# Side-chain replacements in a minibinder against a CdiI immunity protein

The target is a CdiI immunity protein domain-containing protein from Gammaproteobacteria.

Target sequence: MSRESELRDEFPILAYLLECWYYQGIWTEFKNDEEIWEKAFESAESHGLLAAFNESSTMLGRSETEIHEFIQLFSEANLNADVSYSKEWLYKLYHWLKSRCSGKVL

Starting binder sequence: GLTEEERRIIEKYPNPNRALAAISLNLPFTREDKEEFWRELMAAVESGKYASSSELAKDVLARVVERKRRERQ

The two are predicted to dock like this:
């Protein structure tokens, strides 16, 4: 089984988020990451948000190099990112999801 | 339904971009198709019915490909 396949099986929501939403030309349609996430998760219920949040939490425990490798592997956009940008992107996503999970779980 | 070749490609490449690149000499996959795949993926995750994300993604991708083929014909 390839490294890509192993990562997709472990982090399917993150992989497909990057593949589906971070396409070439994305920045002509969205101002920033938060706008992308609002659109991607606009119809998500608590279980889907929690699953995404758990994936982001698990990935944040990985090294900065592993996080960067993951993002470079699955993003369709030309993310002009170094290693620290990749971790910052994931950290922002983690907190965004955490906030949304708290607001949706009553 | 799916052609036999499409089925083989989806089984081999659960990545929607790669599966559809292999199929798409005749069936281009647009941004709208990626969004449809994403929405169905999230709904399937929320259903809790799948034991593995690979099987979930293959099933969702097959449905999107079938629908797109019907719309092109």

All structures and effects on binding described here come from computed models of the complex, not from measurements.

## Tyr13 to Asp

Replacing the binder's Tyr13 with Asp is predicted to strengthen binding. This loop tyrosine has no lasting contact with the target, while the aspartate lies near the like-charged target Glu4, which does not explain the gain. The effect may be indirect, since binder Asn15 now rests against target Glu19. This variant becomes the parent sequence.

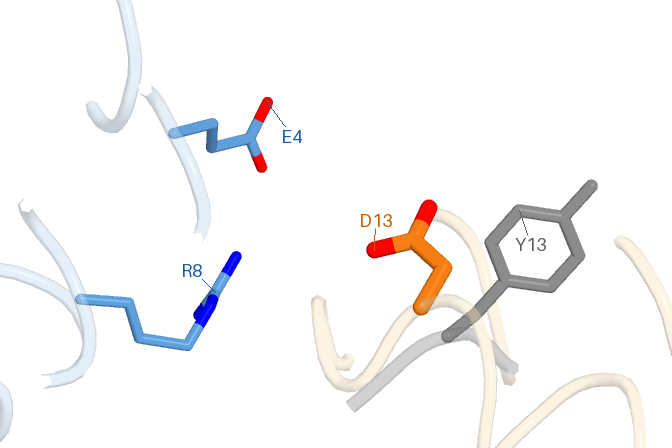
Tyr13 to Asp, with the old side chain in gray, the new one in orange and target Glu4 and Arg8 in blue. The close-ups each come from a single predicted structure, whose polar contacts are dashed; the discussion ignores those that don't recur across predictions.

## Glu46 to Arg

With Glu46 to Arg in helix 3, the variant is expected to be a weaker binder. The glutamate hydrogen-bonds to the backbone of target Glu45 and Gly48. Arginine trades these bonds for a salt bridge to Glu45, and binder Pro14 loses its backbone hydrogen bond to target Tyr16. The charge pair apparently cannot repay those losses, and Glu46 stays.

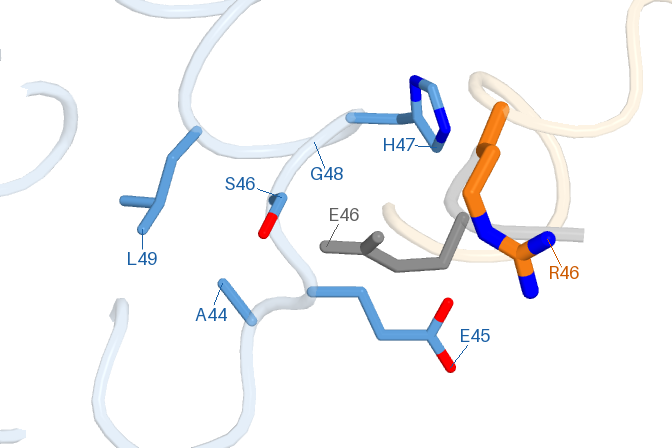
Glu46 to Arg beside target Glu45, His47 and Gly48.

## Arg31 to Asp

Arg31 to Asp, also in binder helix 3, is predicted to be strongly deleterious. Arginine lies against target Tyr23 and Glu29 and forms a salt bridge with the latter, whereas the variant cannot be placed reliably on the target. A short acid probably sacrifices the packing and turns attraction into repulsion. Arg31 is retained.

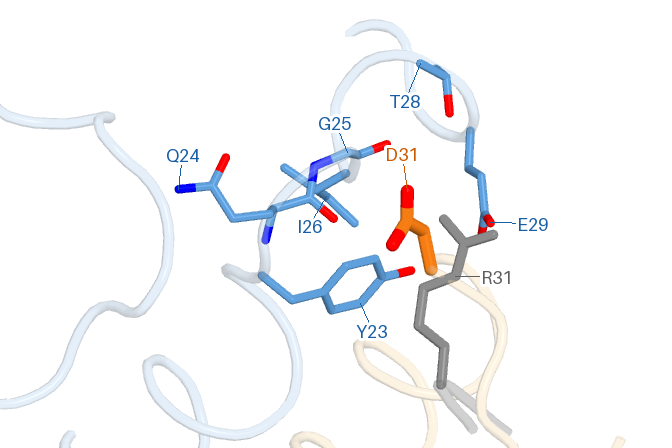
Arg31 to Asp, overlaid on the parent's pose, with target Tyr23 and Glu29.

## Leu41 to Gly

Changing the binder's Leu41 to Gly is predicted to weaken binding. Leucine presses against target Tyr16, which glycine hardly reaches, and binder Pro14 and Pro16 also lose contacts with that tyrosine. The replacement likely uncovers the aromatic ring and may loosen helix 3, so the parent sequence stands.

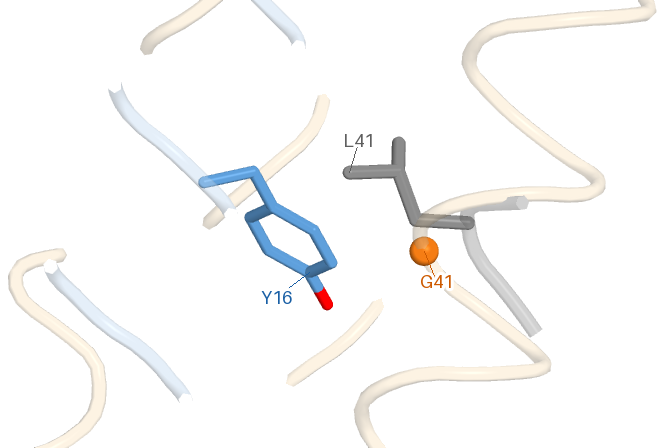
Leu41 to Gly next to target Tyr16.

## Trp38 to Lys

A much weaker binder is expected from Trp38 to Lys in helix 3. Tryptophan nestles among target Tyr16, Leu17, Cys20, Trp21, Ala40 and Phe41 and hydrogen-bonds to the Ala40 backbone. With lysine, no trustworthy arrangement of the complex emerges, presumably because a slender, charged chain cannot fill this hydrophobic pocket. Trp38 is kept.

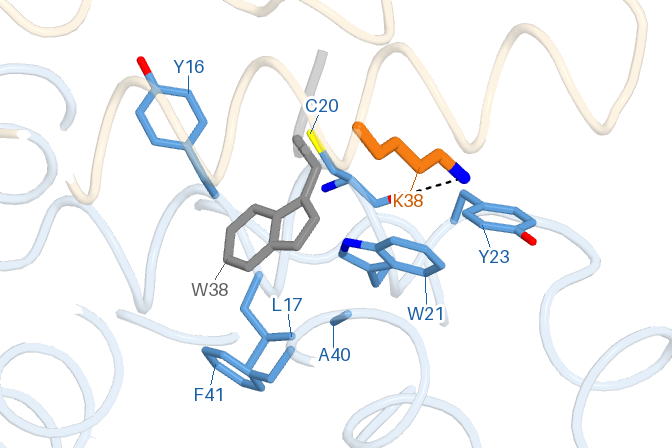
Trp38 to Lys among target Tyr16, Leu17, Cys20, Trp21, Ala40 and Phe41.

## Met42 to Lys

One turn along the same helix, Met42 to Lys is predicted to weaken binding greatly. Methionine fits against target Phe41 and Gly48, while the lysine variant's position on the target is uncertain. The cost of burying a charge on this nonpolar patch may contribute. The replacement is dropped.

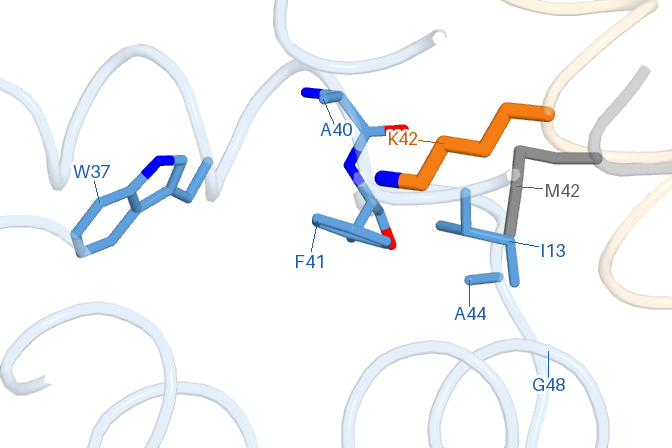
Met42 to Lys, overlaid on the parent's pose, with target Phe41 and Gly48.

## Glu35 to Arg

Glu35 to Arg in binder helix 3 is predicted to be neutral. Both side chains lean on target Trp21, and arginine adds a hydrogen bond to target Tyr23 and a salt bridge to target Glu29. These gains may be offset by the cost of shedding water, or by binder Asn15 losing its packing against target Glu19. The parent sequence keeps Glu35.

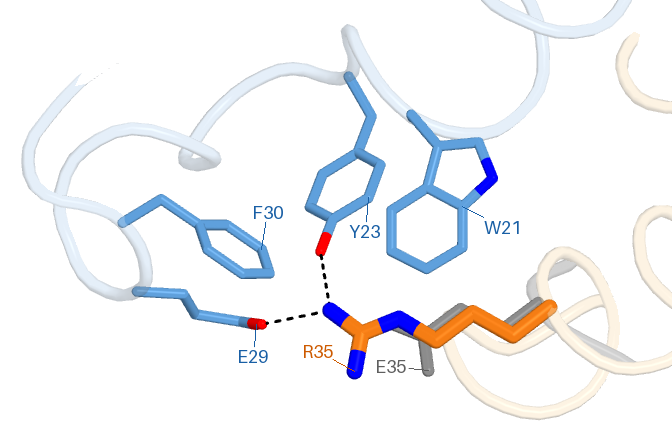
Glu35 to Arg near target Trp21, Tyr23 and Glu29.

## Arg18 to Asn

The variant carrying Arg18 to Asn in helix 2 is expected to bind about as well as the parent sequence. Arginine pairs with target Glu4 but also sits near the positive target Arg8; asparagine makes no persistent contact. Losing an attraction and a repulsion together may leave little net change. Arg18 remains.

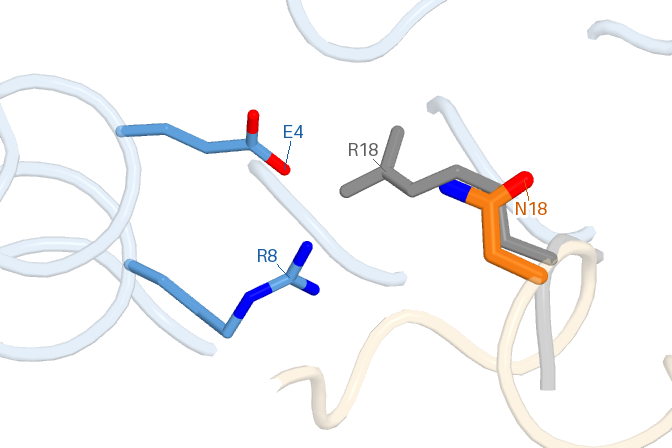
Arg18 to Asn with target Glu4 and Arg8.

## Met42 to Ala

Shortening the binder's Met42 to Ala is predicted to be highly deleterious. Where methionine meets target Phe41 and Gly48, alanine, like lysine, yields no dependable model of the complex. Alanine is uncharged, so the two results suggest that this site needs bulk as well as nonpolar character. Met42 stays.

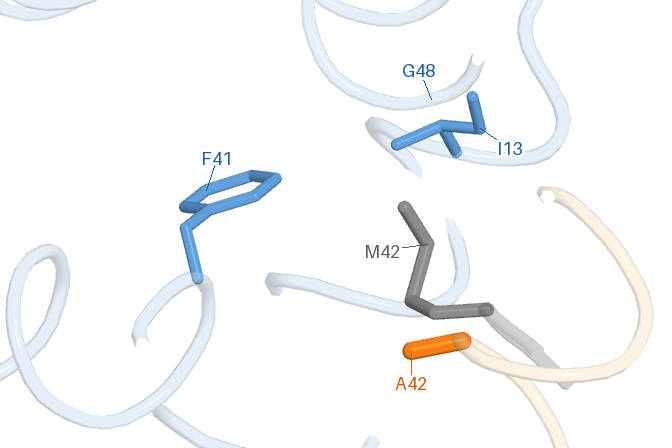
Met42 to Ala, overlaid on the parent's pose, with target Ile13, Phe41 and Gly48.

## Ala21 to Glu

Ala21 to Glu in helix 2 is expected to give a stronger binder. Neither residue makes regular contact with the target, so there is no direct explanation. Elsewhere, binder Pro14 gains a backbone hydrogen bond to target Arg8 and binder Ser54 settles against target Asp9, suggesting a subtle adjustment of fit. Glu21 joins Asp13 in the parent sequence.

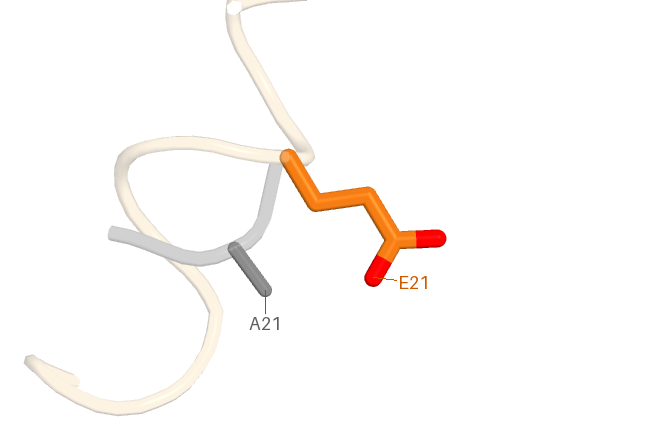
Ala21 to Glu, with no target residue close enough to draw.

## Lys58 to Arg

In binder helix 4, Lys58 to Arg is predicted to weaken binding sharply. Both residues are positive, and neither engages the target steadily. Binder Glu46 gains packing against target Gly48, but the Pro14 and Ser54 contacts just acquired disappear. These changes scarcely account for so large an effect. Lys58 is retained.

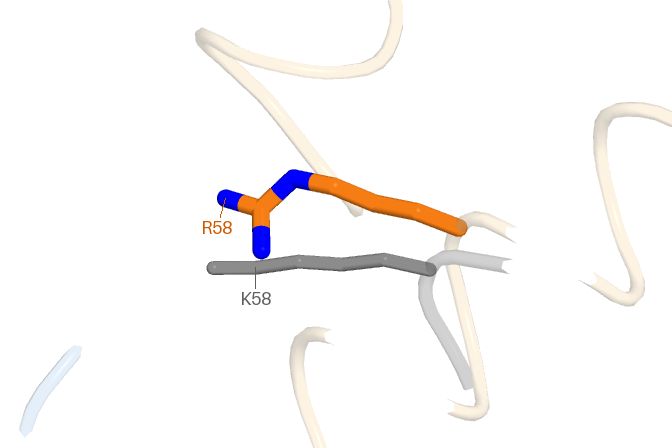
Lys58 to Arg, with no target residue within drawing range.

## Asn17 to Gly

The replacement Asn17 to Gly in binder helix 2 is predicted to be deleterious. Asparagine hydrogen-bonds to target Glu76 and the backbone of target Glu19, and glycine does neither. Binder Pro14 and Pro16 also lose contacts with target Arg8 and Glu19, respectively. A new salt bridge from binder Lys34 to Glu76 seems insufficient compensation, and Asn17 stays.

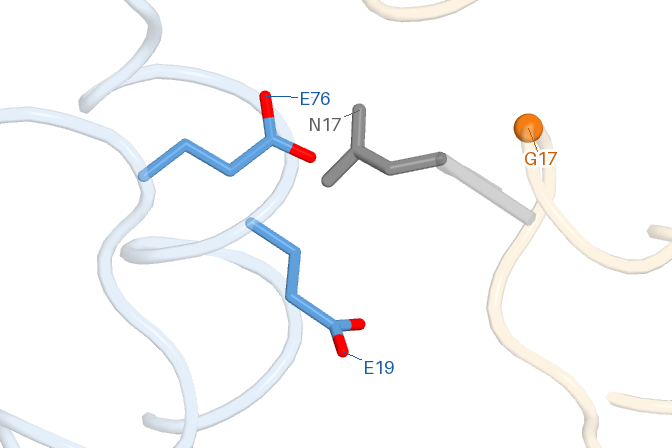
Asn17 to Gly beside target Glu19 and Glu76.

## Ala57 to Ser

With Ala57 to Ser in helix 4, the variant is expected to be a far weaker binder. Serine preserves alanine's packing against target Tyr16 and adds a hydrogen bond to it. Binder Ser53 gains a bond to target Asp9, but Ser54 lets go of that residue, and binder Pro14 loses its bond to target Arg8. The hydroxyl may disturb a snug, nonpolar fit. Ala57 is kept.

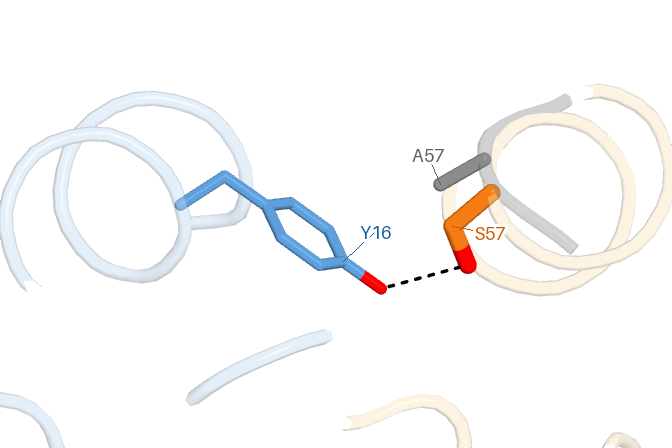
Ala57 to Ser next to target Tyr16.

## Leu56 to Ala

Leu56 to Ala, in the same binder helix, is predicted to be strongly beneficial. Neither residue has a stable target contact, so the smaller side chain may act by letting the binder's helices settle differently. Binder Asn15 gains a hydrogen bond to target Glu4, binder Lys34 a salt bridge to target Glu76, and binder Ser53 packing against target Ile13, while some contacts with target Arg8 and Glu19 lapse. Ala56 enters the parent sequence.

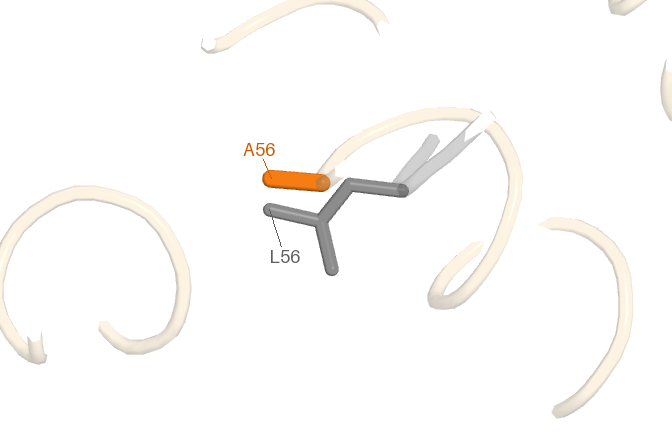
Leu56 to Ala, with no target residue near enough to show.

## Arg18 to Met

Changing the binder's Arg18 to Met is predicted to weaken binding. Methionine gives up the salt bridge to target Glu4 and lies against target Tyr16, Glu19 and Cys20. The binder shifts, and its Pro14 and Asn15 lose target contacts. Since asparagine was tolerated here in an earlier parent sequence, the shift is a likelier cause than the missing charge. The replacement is not adopted.

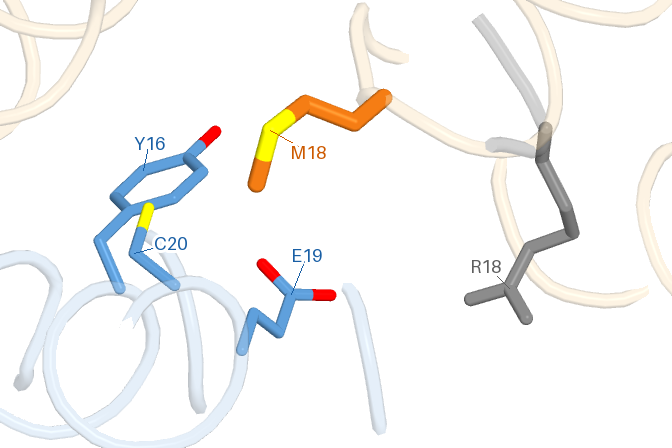
Arg18 to Met, with the old binder overlaid on the new pose, beside target Tyr16, Glu19 and Cys20.

## Lys34 to Asn

Lys34 to Asn in binder helix 3 is predicted to be severely deleterious. Both residues touch target Cys20, but the shorter, neutral asparagine cannot form lysine's salt bridge to target Glu76. That loss probably matters, as may the broken hydrogen bond between binder Asn15 and target Glu4. Lys34 remains.

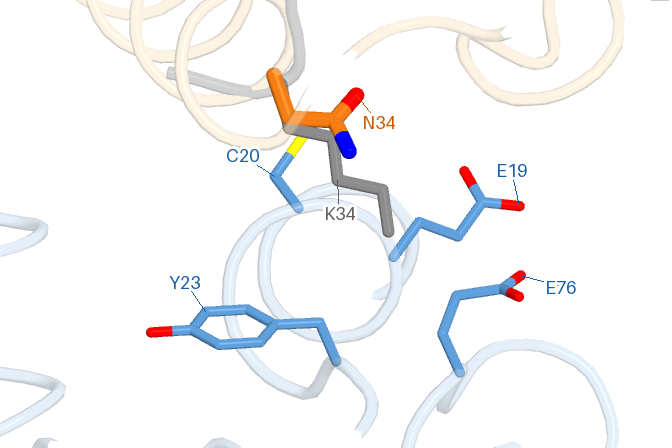
Lys34 to Asn near target Cys20 and Glu76.

## The resulting design

The best design combines Tyr13 to Asp, Ala21 to Glu and Leu56 to Ala, and is expected to be a much stronger binder than the starting design.

Final binder sequence: GLTEEERRIIEKDPNPNRALEAISLNLPFTREDKEEFWRELMAAVESGKYASSSEAAKDVLARVVERKRRERQ

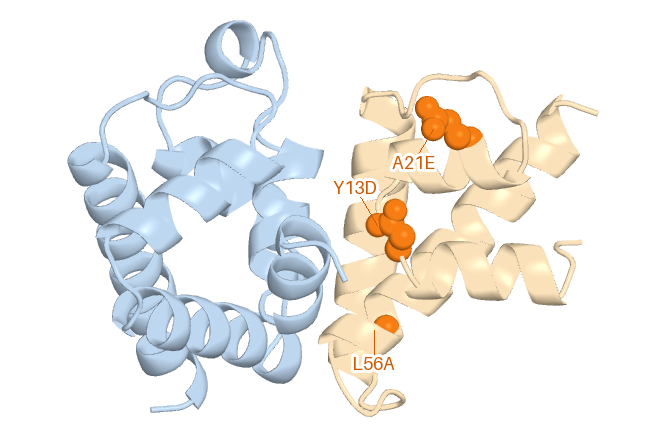
The final complex, with the target in pale blue, the binder in pale orange and side chains that differ from the start as orange spheres.

## What the target wants from a binder

The predictions favor a hydrophobic core on binder helix 3: Trp38 in the pocket around target Leu17, Trp21 and Phe41, and a long nonpolar residue at 42 against target Phe41 and Gly48. Binder Leu41 and a small, nonpolar Ala57 cover target Tyr16, together with the untested Pro16 and Phe37.

Around this core, they favor long, positive side chains at binder positions 31 and 34, facing target Glu29 and Glu76, a glutamate at 46 that bonds to the target backbone, and asparagine over glycine at 17. The binder's Asp13, Glu21 and Ala56 appear to help indirectly.

The models argue against charging or shrinking the core, adding a hydroxyl at binder position 57, or placing methionine at 18 or arginine at 58. An extra salt bridge or hydrogen bond does not by itself ensure stronger predicted binding, particularly when existing contacts are lost in exchange.